Reading an SH3-domain site through one helix: what each mutation did to a designed minibinder

The residue that stands out at this site is a tryptophan on a strand of the target. Two more tryptophans and a phenylalanine share the surface with it, and charged residues, both acidic and basic, surround them. The target is the SH3 domain-containing protein from Gammaproteobacteria bacterium SG8_31, and the binder is a 71-residue helical minibinder. The structures and the verdicts below were all computed; nothing here was measured.

Target sequence: MEKRVIVERPHRSNYPEPVRFRRGDAVRLGDSDPDFPGWIRATDHEGRTGWAPKALLHLHGTQEAVAAADYDGTELNVSPGEQLTVRRELAGWYWACNEQGDFGWVPVDATRPVRE

Starting binder sequence: SEKERIAEELLREAKEIKKRFVKEMTTSEGYQVLQLISDLREKLERGEEITDEELESFLRRAEEIKEKWLR

Predicted complex (target, then binder):
């Protein structure tokens, strides 16, 4: 059974060039924030910087990591009333697909479940 | 520089808003503030010139946050 949610609050990306990496890439780390656990600032080989899930990184100290999996930092622009199909959930965010076939991260708390 | 001084003030303000209100923010709202803080901090730490366009963007993002959380 496929998980579907409805957007209740808008979300917009601030980054035209989201961070992206593949498993095995060297990743440079920035700061983390205790109010947003599970995420850390990351810079990829092409110099793109953004927030990435710690779960997808093998951290080597405070400044360096090796990617444990592929990651696409694209955030999905959404408006209230949109239905999304959830593919993944990490650290308070869904990786989800809209009805137009676009994928991206959306905050869990911007949505509500469609069923039960 | 004057742009650096402005960016430093914006960073200070954004950090104070986060400190005061993060427990009341939705994830999207909190992340908006966190992204601004991170972008400002990194720009200032790298010492790169801040363009007019970049400063305008920082000012607009900071104003949106201040309008919502400060009255």
């Amino acid at each position: 059974m496929e998980k579907r949610v409805i957007v209740e609050r808008p979300h917009r990306s601030n980054y035209p060039e989201p961070v992206r990496f593949r498993r095995g890439d060297a990743v440079r780390l920035g700061d983390s924030d205790p109010d947003f656990p599970g995420w850390i600032r990351a810079t990829d080989h092409e110099g793109r910087t953004g927030w990435a899930p710690k779960a997808l990184l093998h951290l080597h100290g405070t400044q360096e990591a090796v990617a444990a999996a592929d990651y696409d930092g694209t955030e999905l622009n959404v408006s209230p009333g949109e239905q999304l199909t959830v593919r993944r959930e990490l650290a308070g965010w869904y990786w989800a697909c809209n009805e137009q076939g676009d994928f991206g991260w959306v905050p869990v708390d911007a949505t509500r479940p469609v069923r039960e | 520089s004057e742009k650096e001084r402005i960016a430093e003030e914006l960073l200070r303000e954004a950090k104070e808003i986060k400190k005061r209100f993060v427990k009341e923010m939705t994830t999207s709202e909190g992340y908006q503030v966190l992204q601004l803080i991170s972008d400002l901090r990194e720009k200032l730490e790298r010492g790169e010139e801040i363009t007019d366009e970049e400063l305008e963007s920082f000012l607009r993002r900071a104003e949106e946050i201040k309008e919502k959380w400060l009255r």

The tryptophan is the target's Trp51. In the starting model, helix 2 of the binder did most of the work. Tyr31 and Leu34 covered Trp51, Thr27 sat against the target's Trp93 and Pro107 and hydrogen-bonded to Asp109, and Asp39, Arg41 and Glu42 faced charged target residues. From helix 1, Lys18 paired with the target's Asp33 and Asp35. Each mutant below was built on the running best at that point and compared with it.

Mutant 1. Y31F, E45R and L55F were made together, and predicted binding was stronger, so all three mutations were carried forward. Binder Tyr31 had packed on the target's Trp51 and Trp93 and hydrogen-bonded to Glu75. Phe31 gave up that hydrogen bond but packed on Phe36, Trp39, Trp51 and Trp93. Positions 45, on helix 2, and 55, on helix 3, had no steady target contact before or after. A purely hydrophobic ring probably suits this aromatic patch, though the trio's gain can't be assigned to one mutation.

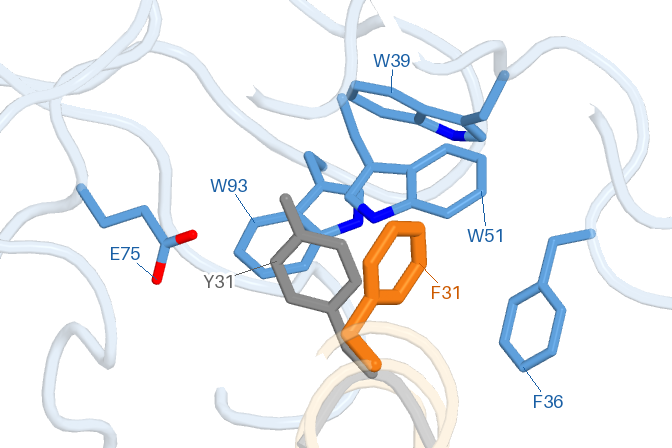
Close-up of Y31F with target residues Phe36, Trp39, Trp51, Glu75 and Trp93; the old side chain is gray, the new one orange and the target's residues blue. Throughout, dashed lines are the polar contacts of just the one model drawn; some don't hold up in repeat predictions, and the text doesn't count them.

Mutant 2. S38R, in the middle of helix 2, was far inferior by the score, and Ser38 stayed. That serine had packed against the target's Arg41. With arginine there, the model no longer gave a trustworthy placement, so there are no new contacts to read. The likely problem is one positive charge set against another, in a place where a small neutral side chain had fitted.

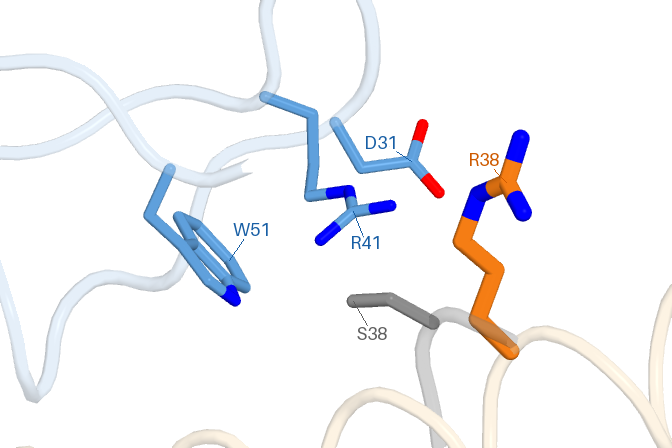
Close-up of S38R with target residues Asp31, Arg41 and Trp51.

Mutant 3. Q35K, D39N and E42K went in together on helix 2, and the modelled interface deteriorated badly; none was kept. Gln35 had hydrogen-bonded to the target's Asn14 and packed on Tyr15. Asp39 had bonded to Tyr15 and formed a salt bridge with Arg41, which Glu42 also did. Lys35 kept the Tyr15 packing and gained a salt bridge with Glu75, but Asn39 only packed on Tyr15, and Lys42 merely grazed Arg41 and Thr49. The binder also shifted, and Thr27 lost Pro107 and its hydrogen bonds to Asp109. Removing two negative charges that faced Arg41 probably hurt, but the three effects can't be separated.

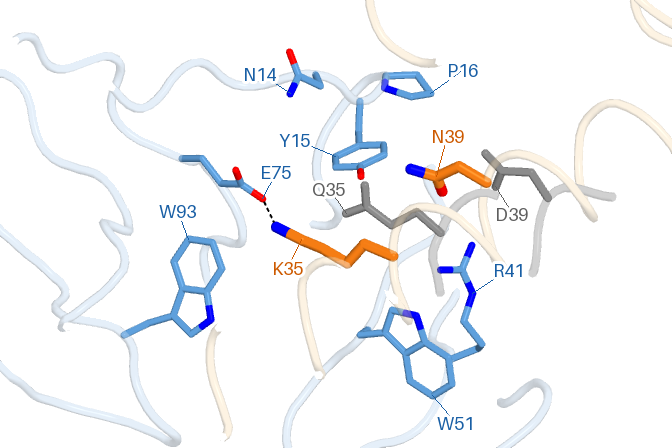
Close-up of Q35K and D39N with target residues Asn14, Tyr15, Pro16, Arg41, Trp51, Glu75 and Trp93.

Mutant 4. E42Q was tried alone, and the modelled interaction got much weaker, so Glu42 remained. The glutamate had held a salt bridge with the target's Arg41; glutamine made only slight contact with the same residue. The two side chains are close in size, which suggests that the lost negative charge mattered in this version of the binder.

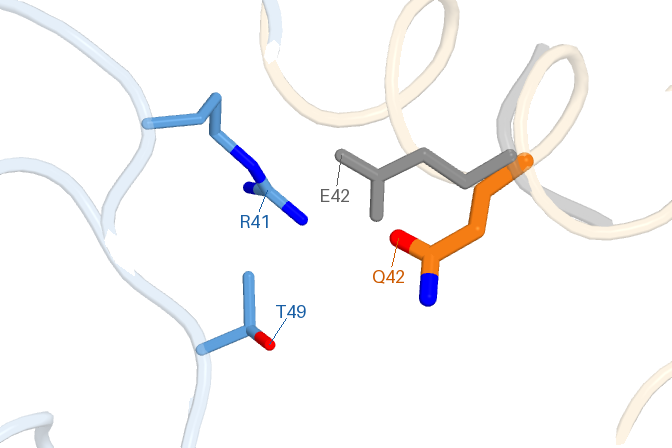
Close-up of E42Q with target residues Arg41 and Thr49.

Mutant 5. K18N, Q35Y and S38A were combined, and predicted binding was much weaker; the running best was unchanged. Lys18 on helix 1 had paired with the target's Asp33 and Asp35, Gln35 had touched Asn14 and Tyr15, and Ser38 had packed on Arg41. The model offered no dependable pose for the triple mutant, so the fate of those contacts is unknown. Asparagine lacks lysine's positive charge, a plausible handicap beside two aspartates, but any of the three could be to blame.

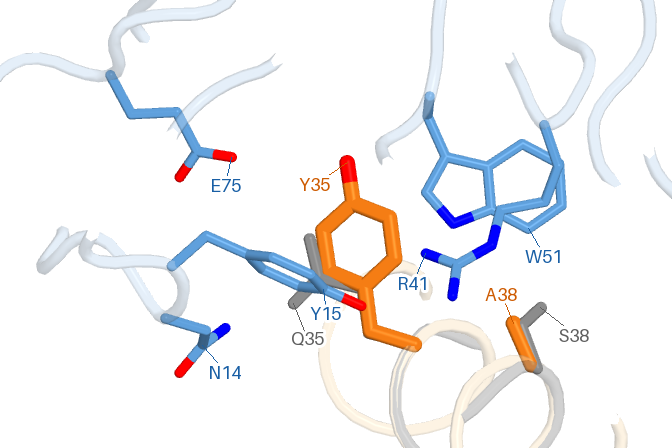
Close-up of Q35Y and S38A, laid onto the earlier design's pose, with target residues Asn14, Tyr15, Arg41, Trp51 and Glu75.

Mutant 6. S28Y, L34M and S38D, all on helix 2, were made at once. The result was inferior by a wide margin, and none of the three was adopted. Ser28 had hydrogen-bonded to the target's His11, Leu34 had packed on Asp33, Phe36 and Trp51, and Ser38 had rested on Arg41. Again the prediction settled on no reliable arrangement. Methionine is still hydrophobic, and an aspartate near Arg41 looks reasonable on charge alone, so the contacts don't explain this failure.

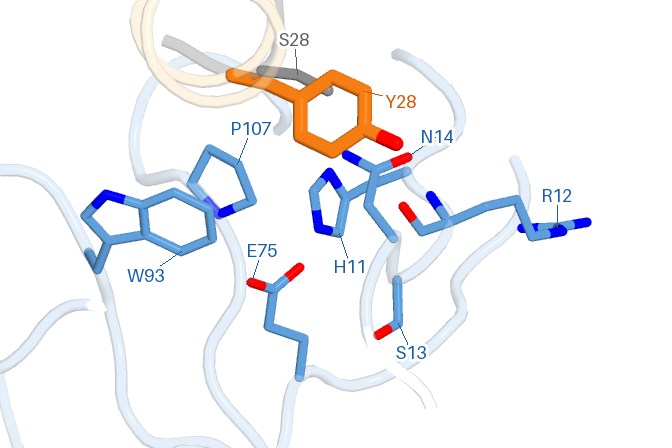
Close-up of S28Y, laid onto the earlier design's pose, with target residues His11, Arg12, Ser13, Asn14, Glu75, Trp93 and Pro107.

Mutant 7. L34E, a single mutation, made the modelled interface much worse, and Leu34 was retained. The leucine had packed on the target's Asp33, Phe36 and Trp51. No credible pose came back with glutamate. A negative charge fits poorly here, presumably because it would sit among hydrophobic rings and close to an aspartate.

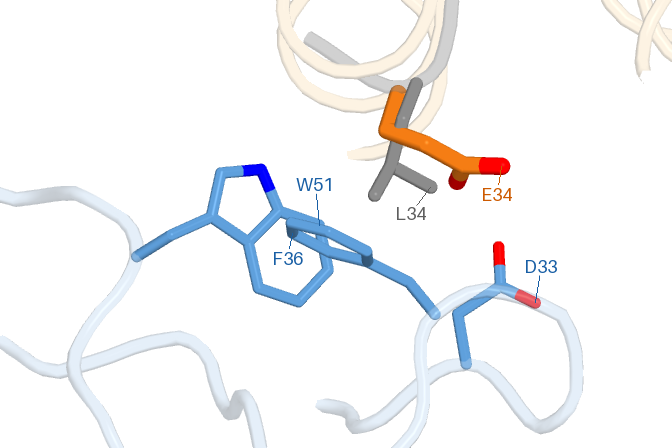
Close-up of L34E with target residues Asp33, Phe36 and Trp51.

Mutant 8. Q35G, also alone, was superior by the score and became part of the running best. Gln35 had hydrogen-bonded to the target's Asn14 and packed on Tyr15, while Gly35 had only light contact with Tyr15, Arg41 and Trp51. The gains came from its neighbors: the backbone of Phe31 hydrogen-bonded to Trp51, and the side chain of Ser38 bonded to the backbone of Asp31 and packed on that residue. Glu42 lost its salt bridge with Arg41, so that pairing was not indispensable once glycine was present. Removing the side chain may have let the helix settle closer, although glycine usually makes a helix less stable.

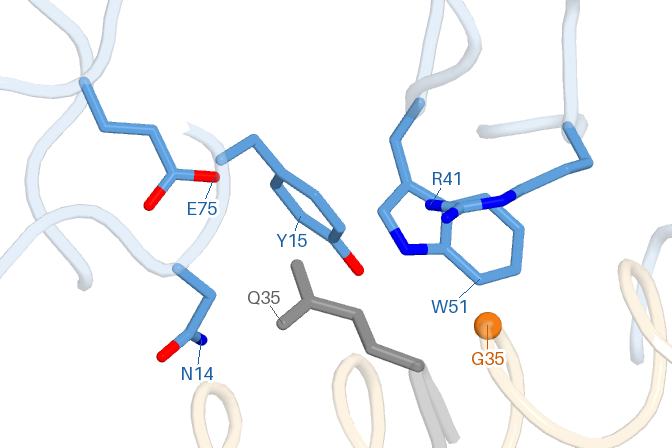
Close-up of Q35G with target residues Asn14, Tyr15, Arg41, Trp51 and Glu75.

Mutant 9. L34Q, I37M and R61Y were introduced together, and the modelled interaction weakened greatly, so all three were dropped. Gln34 still packed on the target's Asp33 and Trp51 but lost Phe36, which fits a polar side chain being a poorer match for that ring. Ile37 had only grazed Asp31, and Met37 had no steady contact. On helix 3, Arg61 had been near the like-charged Arg41, whereas Tyr61 packed on Tyr15. Binder Arg46 also lost its packing on Arg28. The loss can't be pinned on one mutation.

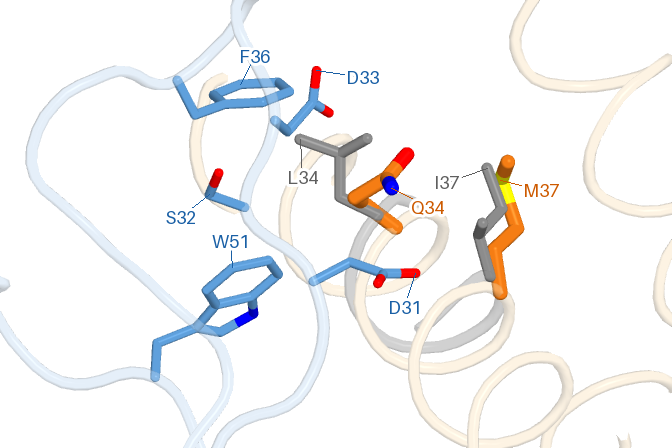
Close-up of L34Q and I37M with target residues Asp31, Ser32, Asp33, Phe36 and Trp51.

Mutant 10. F31Y put tyrosine back at position 31 by itself, and predicted binding became far weaker; Phe31 stayed. The phenylalanine had packed on the target's Phe36, Trp39, Trp51 and Trp93, with a backbone hydrogen bond to Trp51. Tyr31 kept only the packing on Trp51 and Trp93. Nearby, Ser38 swapped its bond to the backbone of Asp31 for one to the side chain, binder Arg41 no longer packed on Asp31, and Arg45 lost a hydrogen bond to Gln63. The added hydroxyl, being polar, probably sits badly among these rings.

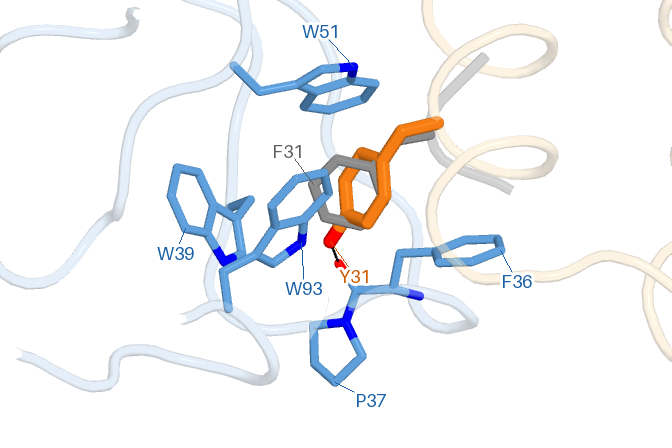
Close-up of F31Y with target residues Phe36, Pro37, Trp39, Trp51 and Trp93.

Mutant 11. K18Q, S28I and F31L were tested as a set, which proved far inferior by the score; the running best stood. Gln18 only brushed the target's Asp33, where Lys18 had made salt bridges with Asp33 and Asp35. Ile28 gained packing on Trp93 and Pro107. Leu31 kept Phe36, Trp39, Trp51 and the backbone bond but lost Trp93. Thr27 picked up Phe36 and lost Trp93 and its hydrogen bonds to Asp109, while Ser38 gained a bond to Asp31. Losing the lysine's charge is one likely cost, but the shares are unknown.

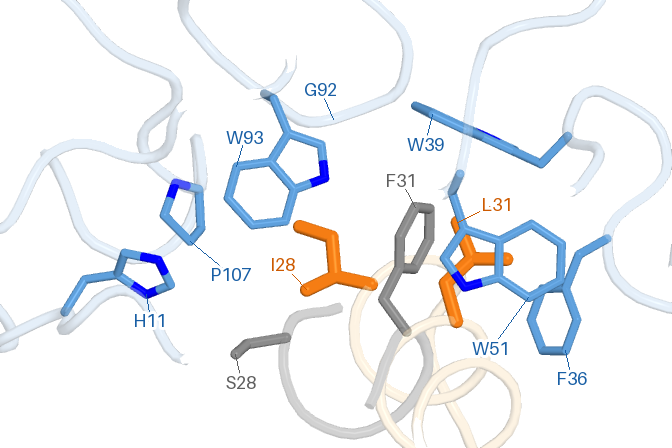
Close-up of F31L and S28I with target residues His11, Phe36, Trp39, Trp51, Gly92, Trp93 and Pro107.

Mutant 12. R41Q, on the binder's helix 2, left the modelled interface far poorer, and the arginine was kept. Binder Arg41 had packed on the target's Asp31 and formed a salt bridge with it. Gln41 scarcely met that aspartate, and Arg45 lost its hydrogen bond to Gln63. The simplest inference is that Asp31 needs a positive partner, which neutral glutamine can't be.

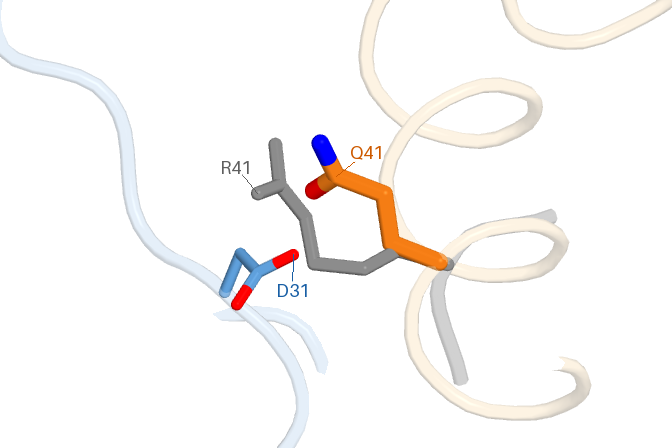
Close-up of R41Q with target residue Asp31.

Mutant 13. R45E, another single mutation, gave a much weaker modelled interaction and was not kept. Arg45 had hydrogen-bonded to the target's Gln63, and Glu45 had no steady contact. Lys23 gained a salt bridge with Asp35, but Thr27 lost one of its hydrogen bonds to Asp109, Ser38 moved from the backbone of Asp31 to its side chain, and binder Arg41 lost its packing there. Glutamate is shorter than arginine, which may be why it did not replace the Gln63 contact.

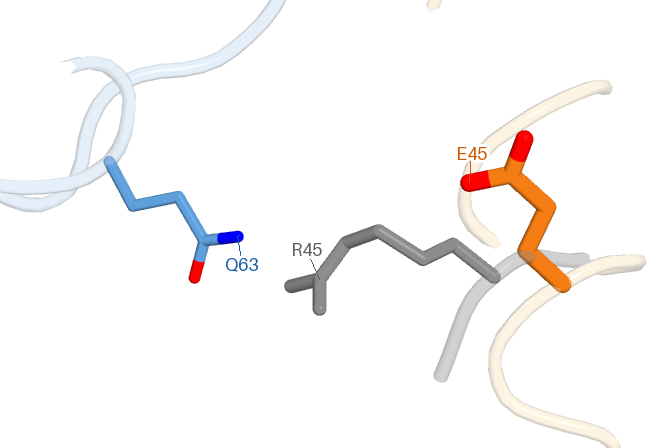
Close-up of R45E with target residue Gln63.

Mutant 14. L34K was made alone, and predicted binding was far weaker, so leucine held its place. On contacts this is surprising: Lys34 still packed on the target's Asp33, Phe36 and Trp51 and added a salt bridge with Asp31. The only listed loss was Val22's packing on Asp35. The contacts don't account for so large a drop; the cost of placing a charge against aromatic rings is a possible reason.

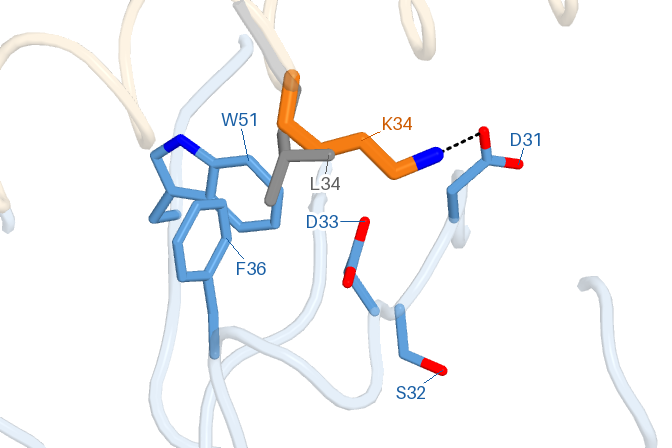
Close-up of L34K with target residues Asp31, Ser32, Asp33, Phe36 and Trp51.

Mutant 15. S28L, L34K and R45H were combined, with a result far inferior by the score, and the running best carried on as before. Ser28 had only skimmed the target's His11 and Pro107, Leu34 had packed on Asp33, Phe36 and Trp51, and Arg45 had bonded to Gln63. No believable pose emerged. Since L34K had already done badly alone, it may be enough to explain the result, which says little about the other two.

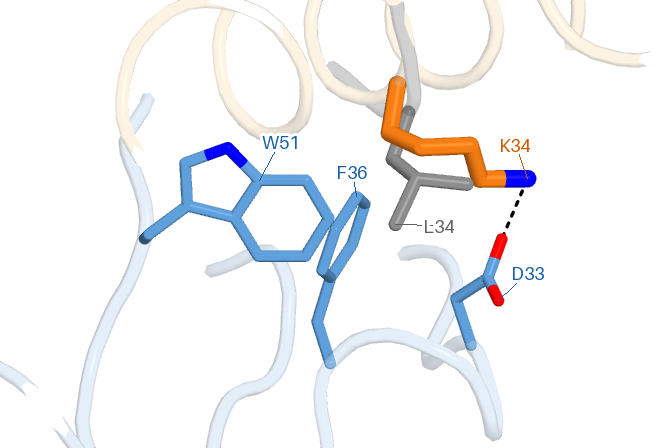
Close-up of L34K, from the combination with S28L and R45H, with target residues Asp33, Phe36 and Trp51.

Mutant 16. S28D, R45Y and R61Y were made together, and the modelled interface deteriorated sharply; all three were set aside. Asp28 gained a salt bridge with the target's Arg9, a hydrogen bond to His11 and packing on His11, Trp93 and Pro107, but it also lay near the like-charged Asp109. Tyr61 bonded to Tyr15. Tyr45 had no steady contact, so the bond to Gln63 was gone, as were Ser38's bond to the backbone of Asp31 and binder Arg41's packing on it. The new contacts evidently did not compensate, and the loss at position 45 is a plausible contributor.

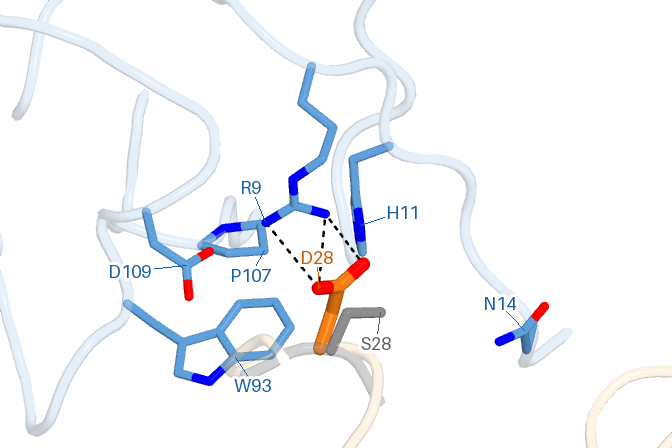
Close-up of S28D with target residues Arg9, His11, Asn14, Trp93, Pro107 and Asp109.

Mutant 17. R45Q, tested alone, made predicted binding much weaker, and Arg45 was kept. Gln45 had no steady contact in place of the bond to the target's Gln63. Ser38 lost its bond to the backbone of Asp31, binder Arg41 its packing on the same residue, and Arg46 its packing on Arg28. Glutamine is shorter than arginine and uncharged, which probably left it unable to do the same job.

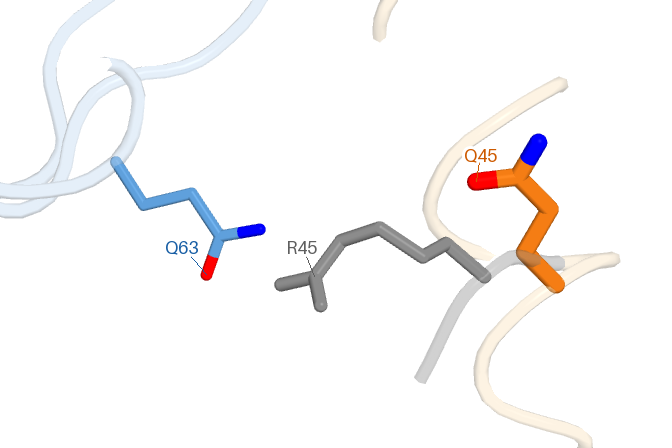
Close-up of R45Q with target residue Gln63.

The overall best was therefore mutant 8, which carries Y31F, Q35G, E45R and L55F. Its predicted binding was far stronger than the starting design's, and its modelled interface was a confident one.

Final binder sequence: SEKERIAEELLREAKEIKKRFVKEMTTSEGFQVLGLISDLREKLRRGEEITDEEFESFLRRAEEIKEKWLR

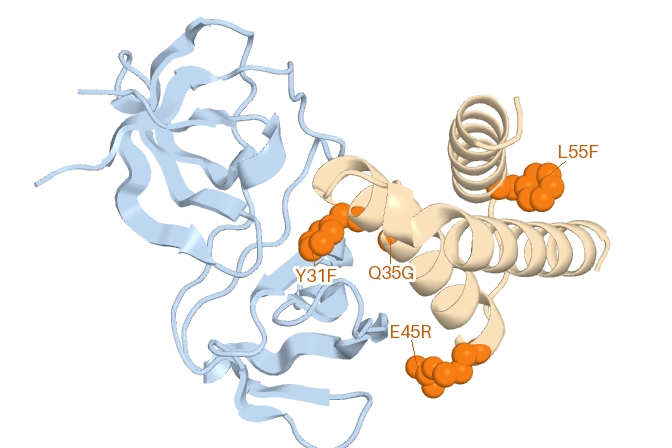
The whole final complex, with the target in pale blue, the binder in pale orange and the side chains that differ from the start as orange spheres.

What this target wants from a binder, as far as the predictions go, is a helix with a hydrophobic center and well-placed charges around it. For the patch formed by Phe36, Trp39, Trp51 and Trp93, they favor phenylalanine at position 31; tyrosine was much worse alone, and leucine failed in company. Position 34 should stay leucine: glutamate and lysine each failed alone, even though lysine kept the packing, and glutamine and methionine failed within groups.

Around that center, small residues did well. Glycine beat glutamine at 35, and serine at 38 reached the backbone of Asp31, whereas arginine there was strongly disfavored. Arginine is favored at 41, to pair with Asp31, and at 45, to reach Gln63; glutamine failed alone at both. Lysine at 18 suits Asp33 and Asp35, though its replacements were tested only in groups. Acids at 39 and 42 suit the basic residues Arg41 and Arg28, with two cautions: D39N was never isolated, and E42Q was tested only before glycine arrived at 35.

Thr27, which meets Trp93, Pro107 and Asp109, was never mutated, and position 28 changed only in groups, so advice there is weak. The same goes for L55F, which touched nothing steadily. The things to avoid are charge against the aromatic patch, positive charge at 38 beside Arg41, and trading the arginines at 41 and 45 for shorter, neutral side chains.